Tuning a nanobody against a DUF960 domain-containing protein

The target, a DUF960 domain-containing protein from Sporomusaceae: MFTSKWYATRGIATEVGLDIQLTLWSMIDKRKKIGIEVDYLQVFELSINSKDGISVQKVIHRQECPPAIATYFLPIIETPIEMTIWAMDSEEYCMMLLPEEY

The starting nanobody: EVQLVESGGGLVQAGGSLRLFCAASGFTFSDYNMAWLRQAPGKRREWVAMITSDGRTLYADSVKDRFTISRDNAKNTVSLQMNSLKPEDTAIYFCAAGSSNSFSLGERSAHWGQGTQVTVSS

Co-folded model of the target and the binder:
């Protein structure tokens, strides 16, 4: 799962910074490395967590089968955004996309 | 001073090929992620291909299996081989550079070239 080449839809390519995309990709790799079987659909819930006037990118990384959830706070992300992003494994390739592009 | 200079653009028939080059100076090239973006008239700028400092590649679906990004850290260059060109590939192509932790579509921390025109005629 998620061993093929990465691709992104036009929505991802226009709306999501490459720093965010790389970070989401690394979260899938981390889940594999800690021994959790990855589902064909990975879901990322991006939100902005504001504290003391400083905005930090929050990401909830979840999957259904097996159930898994991880929460990240990423001060390294320059421009935090709010959206839902999917990554789907189709065996021949992996696609990062917005849910409305499915 | 950071500089990115694109070259290799031009006019080509549909189905043809071009190779774009971006020469980089003024920073430690091997520590940067490099990208090609494009902007057609009246459209938003879109990401096309990216190559990380450690050589991983990512592509927009619109160029899947047609474009290949590569880098030469000894020459401080990144290139984009474009095959099977279509009229919808017509755009100004920009080289961009960002540190591994600051590259974004928002442009504040990324370095940009001036762009090179690619025109694909039917």
């Amino acid at each position: 799962m998620f061993t093929s080449k990465w691709y992104a839809t036009r929505g991802i390519a226009t709306e999501v910074g490459l720093d965010i995309q790389l970070t989401l990709w690394s979260m899938i790799d981390k889940r594999k490395k800690i021994g959790i079987e990855v589902d064909y659909l990975q879901v990322f819930e991006l939100s902005i967590n504001s504290k003391d006037g400083i905005s930090v990118q929050k990401v909830i990384h979840r999957q259904e089968c097996p159930p898994a959830i991880a929460t990240y706070f990423l001060p390294i992300i320059e421009t935090p955004i709010e959206m839902t992003i999917w990554a789907m494994d189709s065996e021949e390739y992996c696609m990062m996309l917005l849910p409305e592009e499915y | 001073e950071v500089q990115l200079v694109e070259s290799g653009g031009g006019l080509v028939q549909a189905g043809g090929s071009l190779r774009l080059f971006c020469a980089a100076s003024g920073f430690t090239f091997s520590d940067y992620n490099m990208a090609w973006l494009r902007q057609a008239p009246g459209k938003r700028r879109e990401w096309v291909a990216m190559i990380t400092s450690d050589g991983r590649t990512l592509y927009a679906d619109s160029v899947k299996d047609r474009f290949t990004i590569s880098r030469d850290n000894a020459k401080n260059t990144v290139s984009l081989q474009m095959n099977s060109l279509k009229p919808e590939d017509t755009a100004i192509y920009f080289c961009a550079a960002g540190s591994s932790n600051s590259f974004s579509l928002g442009e504040r921390s990324a370095h940009w070239g001036q762009g090179t025109q690619v025109t694909v005629s039917s």

Residues are numbered sequentially along each chain, not by an antibody scheme. The target site combines a strand carrying Trp6, Tyr7 and Ala8, a helical surface around Leu18 and Leu22, and a loop bearing Glu78. The binder's CDR2 lies against the strand and the leucines, CDR3 reaches the loop, and the framework adds packing and salt bridges. All structures and changes in binding here come from computation, not measurement.

The first mutant combines R56N and R108N. In CDR2, Arg56 forms a salt bridge with target Asp29, while Arg108 in CDR3 pairs with target Glu78, rests against it and hydrogen bonds to its backbone. With both substitutions, predicted binding comes out far weaker than for the starting design. No reliable pose emerges. Short, neutral asparagines probably cannot replace the arginines' charge pairing, though the two losses cannot be separated.

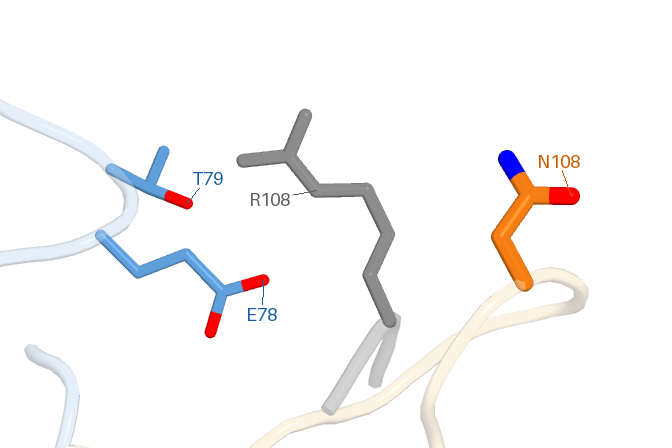
R108N on the earlier design's pose, with the old side chain gray, the new one orange, and target Glu78 and Thr79 blue. Only one of the repeated predictions is pictured each time, with dashes for its possible hydrogen bonds; the discussion ignores those that don't recur across predictions.

S102Y and S109T both alter CDR3, where Ser102 has no stable contact and Ser109 hydrogen bonds to target Glu78. The prediction is weakened binding. The binder's placement becomes uncertain. Threonine keeps a hydroxyl, but its extra methyl group or the bulky tyrosine may disturb the loop.

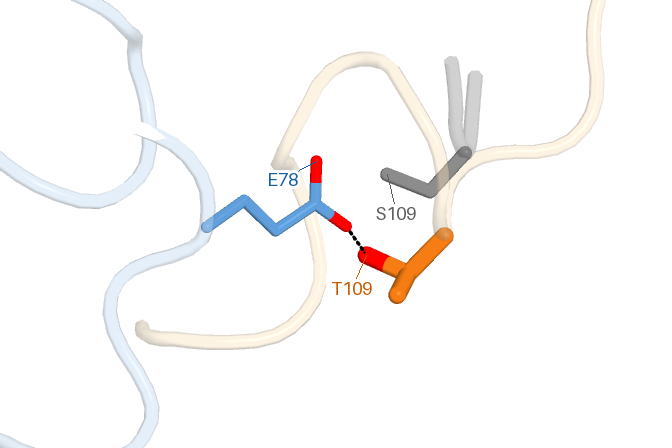
S109T beside target Glu78.

S109I alone replaces the serine that bonds to target Glu78. Carrying it, the binder is expected to attach far less firmly. The complex cannot be modelled with confidence. Isoleucine puts a branched hydrocarbon beside a carboxylate, where a small polar group probably fits better.

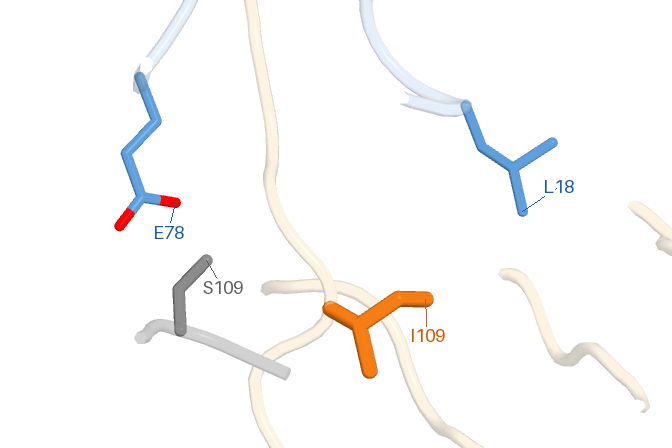
S109I on the earlier pose, with target Leu18 and Glu78.

R108D reverses the charge of the binder residue paired with target Glu78. This mutant is predicted to underperform the starting design by a wide margin. It finds no convincing pose, plausibly because a salt bridge gives way to repulsion between two acids.

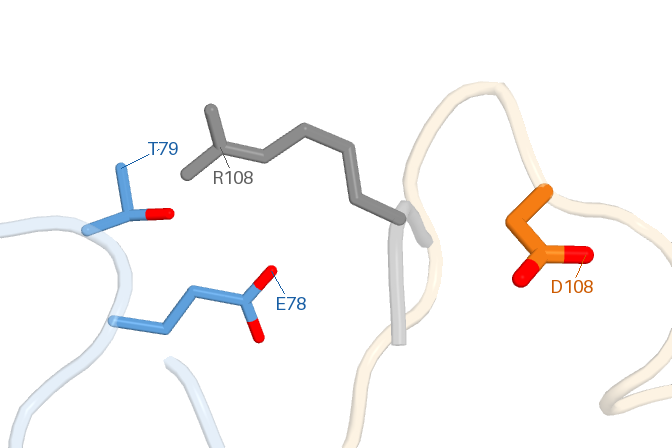
R108D on the earlier pose, with target Glu78 and Thr79.

R56K and S109I change the binder's partners for target Asp29 and Glu78, respectively. With this pair, computed binding comes out far weaker. No dependable structure results. Lysine preserves the positive charge, and S109I already does comparable damage alone, so little can be learned about R56K.

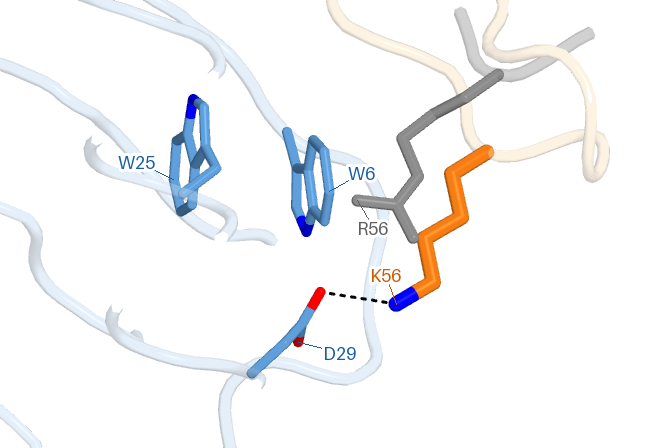
R56K with target Trp6, Trp25 and Asp29.

L58D replaces a CDR2 leucine that lies against target Trp6. The prediction is greatly weakened binding. The new contacts are unresolved, but aspartate probably loses hydrophobic packing and pays to shed water beside the aromatic ring.

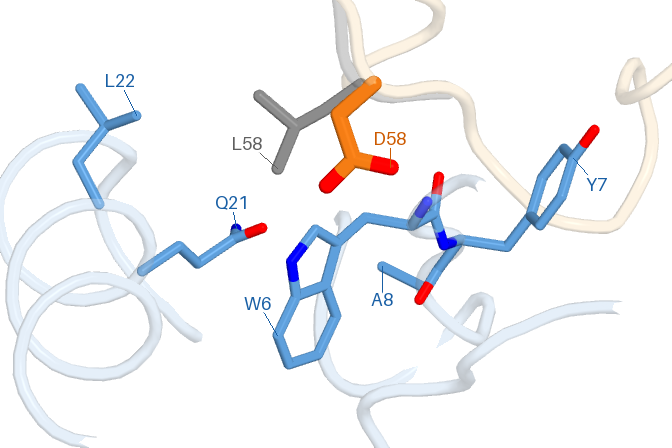
L58D on the earlier pose, with target Trp6, Tyr7, Ala8, Gln21 and Leu22.

N101Y enlarges a CDR3 asparagine that has no lasting contact with the target. Carrying it, the binder is expected to attach about as firmly as before. Tyr101 also stays free. Binder Phe103 and Leu105 now meet target Ser26 and Leu22, respectively, without evident benefit, and the substitution is not kept.

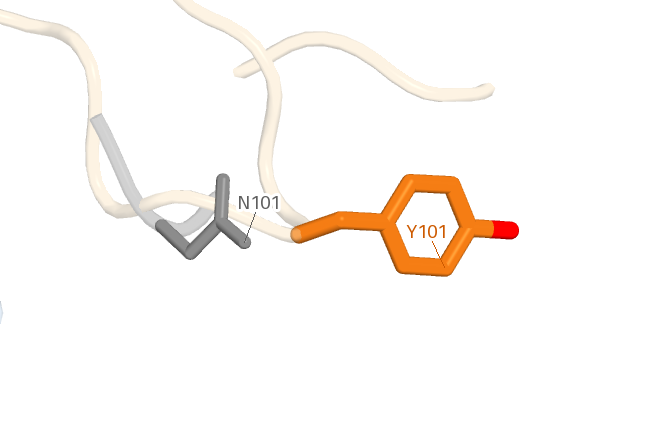
N101Y with the old binder laid onto the new pose and no target residue near enough to draw.

N101D puts a negative charge at the same unengaged position. This mutant matches the starting design, or nearly so, in predicted binding and is also set aside. Asp101 finds no steady partner, although binder Leu58 gains contact with target Trp25. Position 101 probably tolerates both substitutions because it lies outside the interface.

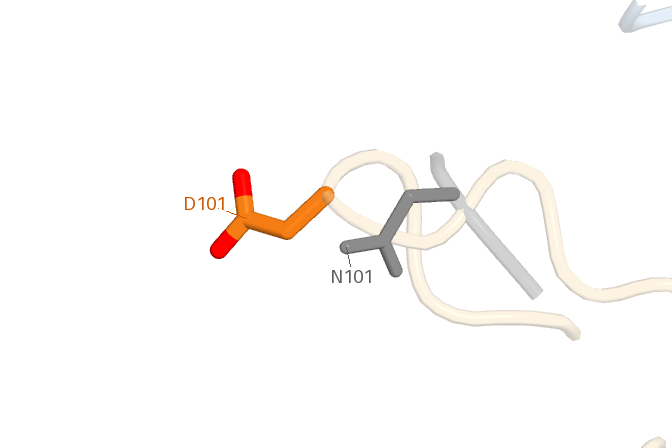
N101D with the old binder laid onto the new pose and no target residue in drawing range.

S53I changes a CDR2 serine with no regular target contact, and R108N changes the arginine paired with target Glu78. With both, modelled binding comes out weaker. The pose is uncertain. Losing the salt bridge is a likely cause, consistent with the other mutants at 108, though S53I may contribute.

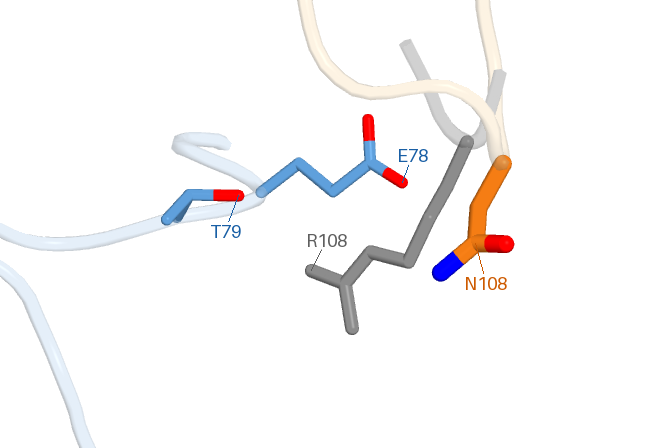
R108N near target Glu78 and Thr79.

N33W replaces a CDR1 asparagine that only grazes target Leu22. The predicted effect is weakened binding. No clear binding mode appears, perhaps because tryptophan is too large for the space over the helix.

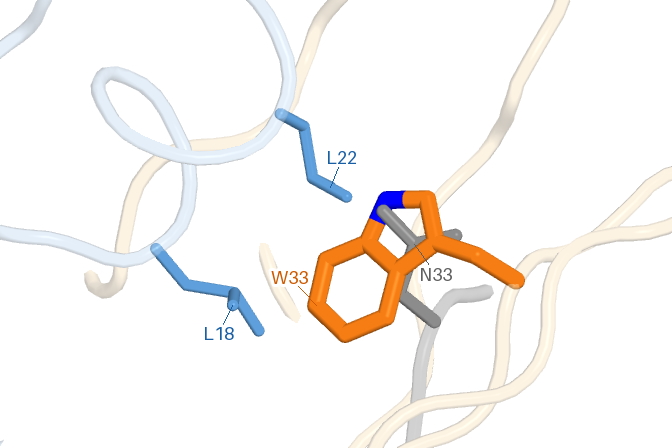
N33W with target Leu18 and Leu22.

F103N replaces a CDR3 phenylalanine in marginal contact with target Asp19. Carrying it, the binder is expected to attach more firmly. Asn103 makes no steady contact, while binder Leu58 gains packing with target Trp25 and binder Trp47 loses its backbone hydrogen bond to target Ala13. These shifts do not clearly explain the gain, though a polar residue may suit the acidic surroundings better. This mutant becomes the best design so far, and F103N is carried forward.

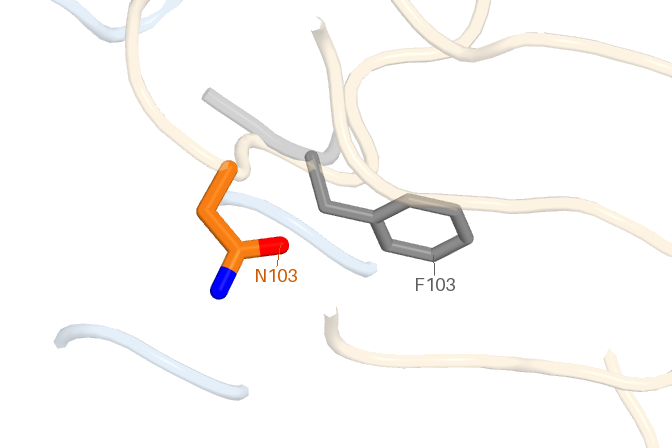
F103N with the old binder laid onto the new pose and no target residue close enough to show.

G106D adds a side chain to a CDR3 glycine that brushes target Asp19 and Glu78. The mutant is predicted to fall far short of the best design so far. It has no trustworthy pose. Both target acids could repel the aspartate, and the loop may also need glycine's flexibility.

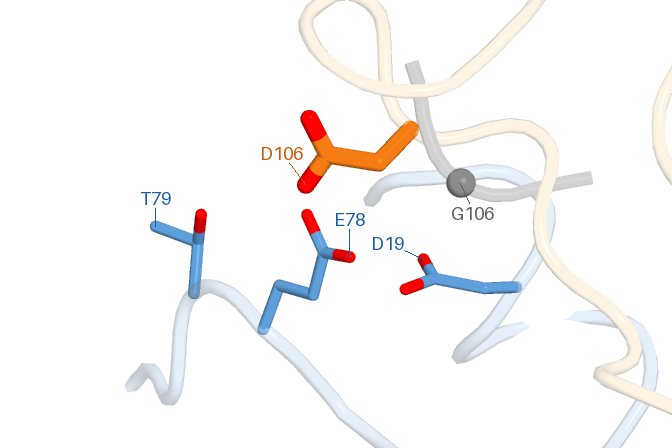
G106D with target Asp19, Glu78 and Thr79.

A35L enlarges a CDR1 alanine that just reaches target Leu18. With it, predicted binding comes out far weaker. The complex is poorly defined. Although leucine suits a hydrophobic neighbor chemically, it may crowd the interface or the nanobody's own fold.

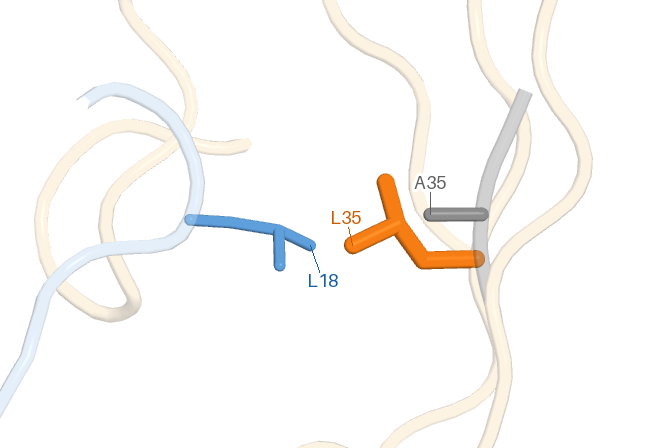
A35L beside target Leu18.

The next mutant pairs L58M with E107K. Leu58 now rests against target Trp6, Tyr7 and Trp25, and the backbone of CDR3 Glu107 hydrogen bonds to target Glu78. The prediction is essentially unchanged binding, so neither substitution is kept. Met58 retains contact with both tryptophans. Lys107 lies against target Asp19 and Glu78 and bonds to the backbone of target Ile76, while binder Asn103 engages target Asp19 and Thr23. However, binder Arg108 and Ser109 lose hydrogen bonds to target Glu78, so gains and losses may cancel.

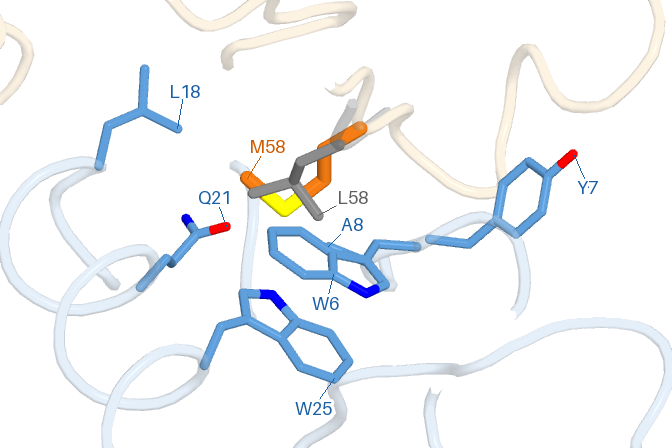
L58M with target Trp6, Tyr7, Ala8, Leu18, Gln21 and Trp25.

M50V and T57N both alter CDR2. Met50 sits against target Leu18 and Leu22, and Thr57 skims target Lys5 and Trp6. Carrying the pair, the binder is expected to attach far more firmly. Val50 still contacts both leucines, and Asn57 only grazes target Trp6. Binder Trp47 regains its backbone bond to target Ala13 and loses a hydrogen bond to target Gln21. The compact valine may let the surfaces settle together, but neither substitution is tested alone. Both join F103N in the best design so far.

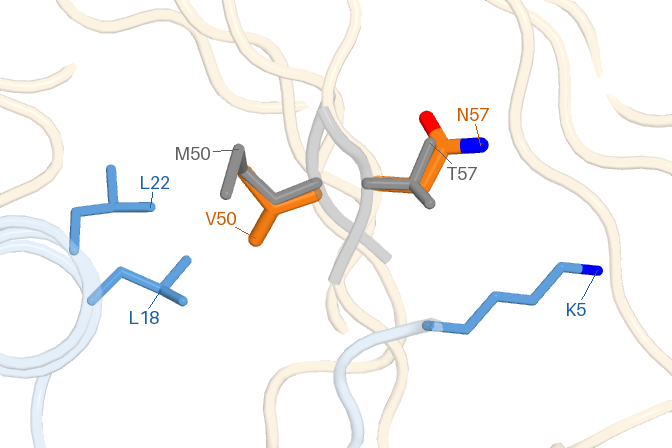
M50V and T57N with target Lys5, Leu18 and Leu22.

N33P and E107K change the asparagine lightly touching target Leu22 and the glutamate whose backbone bonds to target Glu78. This pair is predicted to underperform the best design so far by a large margin. Pro33 packs against that leucine and Lys107 keeps the backbone bond, but binder Trp47 and Arg108 lose their bonds to the backbones of target Ala13 and Glu78, respectively. Proline may distort CDR1, although the earlier tolerance of E107K in different company does not clear it here.

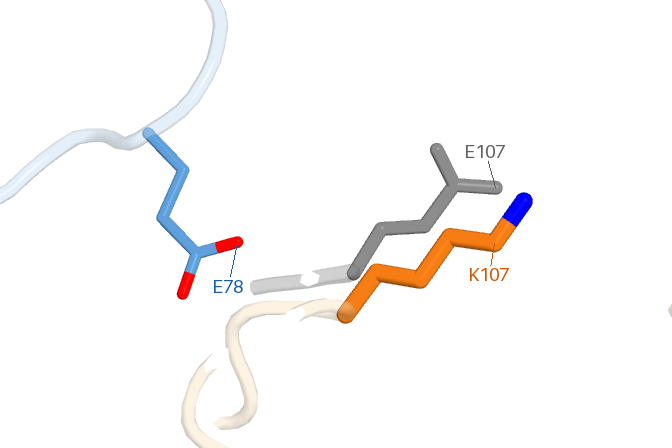
E107K beside target Glu78.

L58Q and S102I replace the leucine lying on target Trp6, Tyr7 and Trp25 and a serine that just meets target Ile76. The computed result is greatly weakened binding. Gln58 still touches both tryptophans and hydrogen bonds to target Gln21 and Trp25, but leaves Tyr7, while Ile102 packs against target Ile76. The new bonds may not repay the cost of burying a polar amide, though S102I could share the blame.

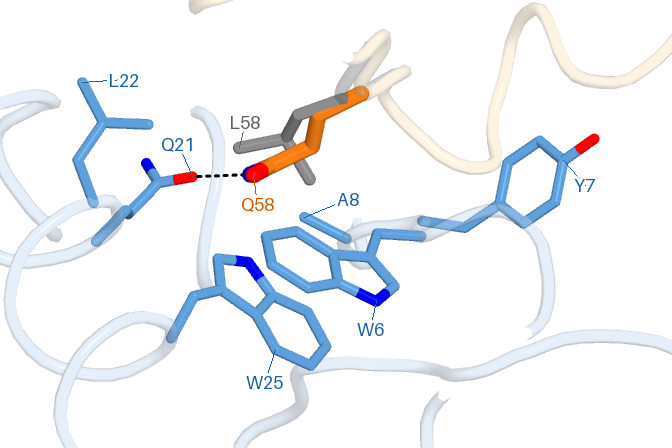
L58Q with target Trp6, Tyr7, Ala8, Gln21, Leu22 and Trp25.

N103F restores the original phenylalanine where Asn103 lightly touches target Asp19, Leu22 and Thr23. Carrying it, the binder is expected to attach far less firmly. Yet Phe103 packs against target Leu22 and Ser26, and binder Trp47 recovers its bond to target Gln21. The contacts do not explain the loss, but it agrees with the earlier preference for asparagine here.

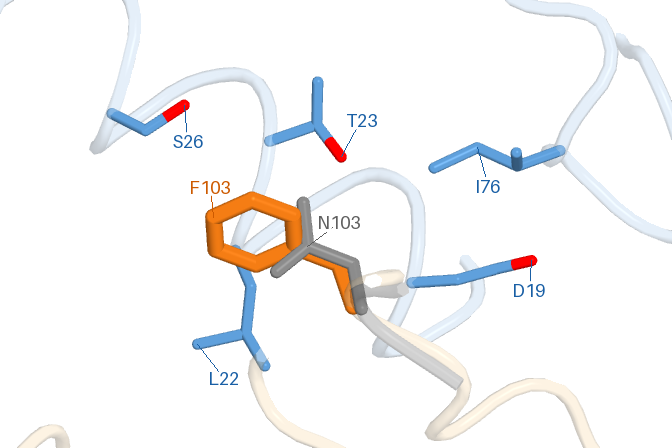
N103F with target Asp19, Leu22, Thr23, Ser26 and Ile76.

The best design overall carries M50V, T57N and F103N. It is predicted to bind far better than the starting nanobody, with moderate confidence in the modelled interface.

Its sequence: EVQLVESGGGLVQAGGSLRLFCAASGFTFSDYNMAWLRQAPGKRREWVAVITSDGRNLYADSVKDRFTISRDNAKNTVSLQMNSLKPEDTAIYFCAAGSSNSNSLGERSAHWGQGTQVTVSS

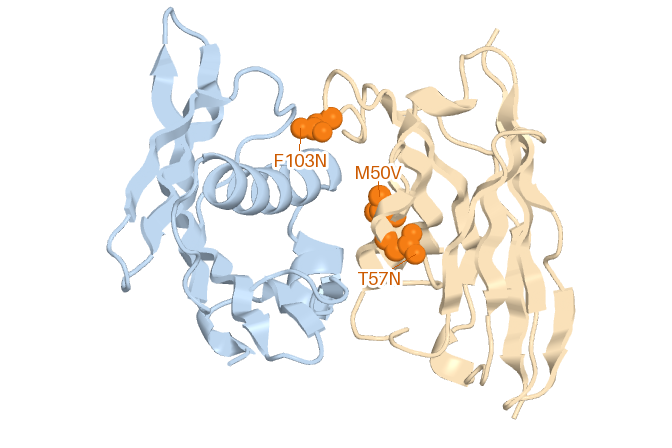
The final complex, with the target pale blue, the binder pale orange and the substituted side chains as orange spheres.

Against this target, the predictions favor a binder that combines backbone pairing with compact hydrophobic packing. Binder Tyr59 and Asp61 bond to the backbone of the target strand, and Trp47 covers target Ala8, Ala13, Leu18 and Gln21. Framework Arg44 and Glu46 pair with target Glu15 and Arg10, and Lys64 rests on target Tyr7 and Tyr93, though none of these binder positions is varied. Binder position 58 favors a hydrophobic side chain, leucine or perhaps methionine, against the target's tryptophans. Valine at 50, accompanied by asparagine at 57, suits target Leu18 and Leu22.

In CDR3, the predictions favor positively charged Arg108 and small, polar Ser109 around target Glu78, along with glycine at 106 and asparagine over phenylalanine at 103. They argue against aspartate at 58, 106 or 108, added bulk at 33 or 35, and isoleucine at 109. Extra contacts alone are a poor guide, since several mutants gain them with no improvement in predicted binding.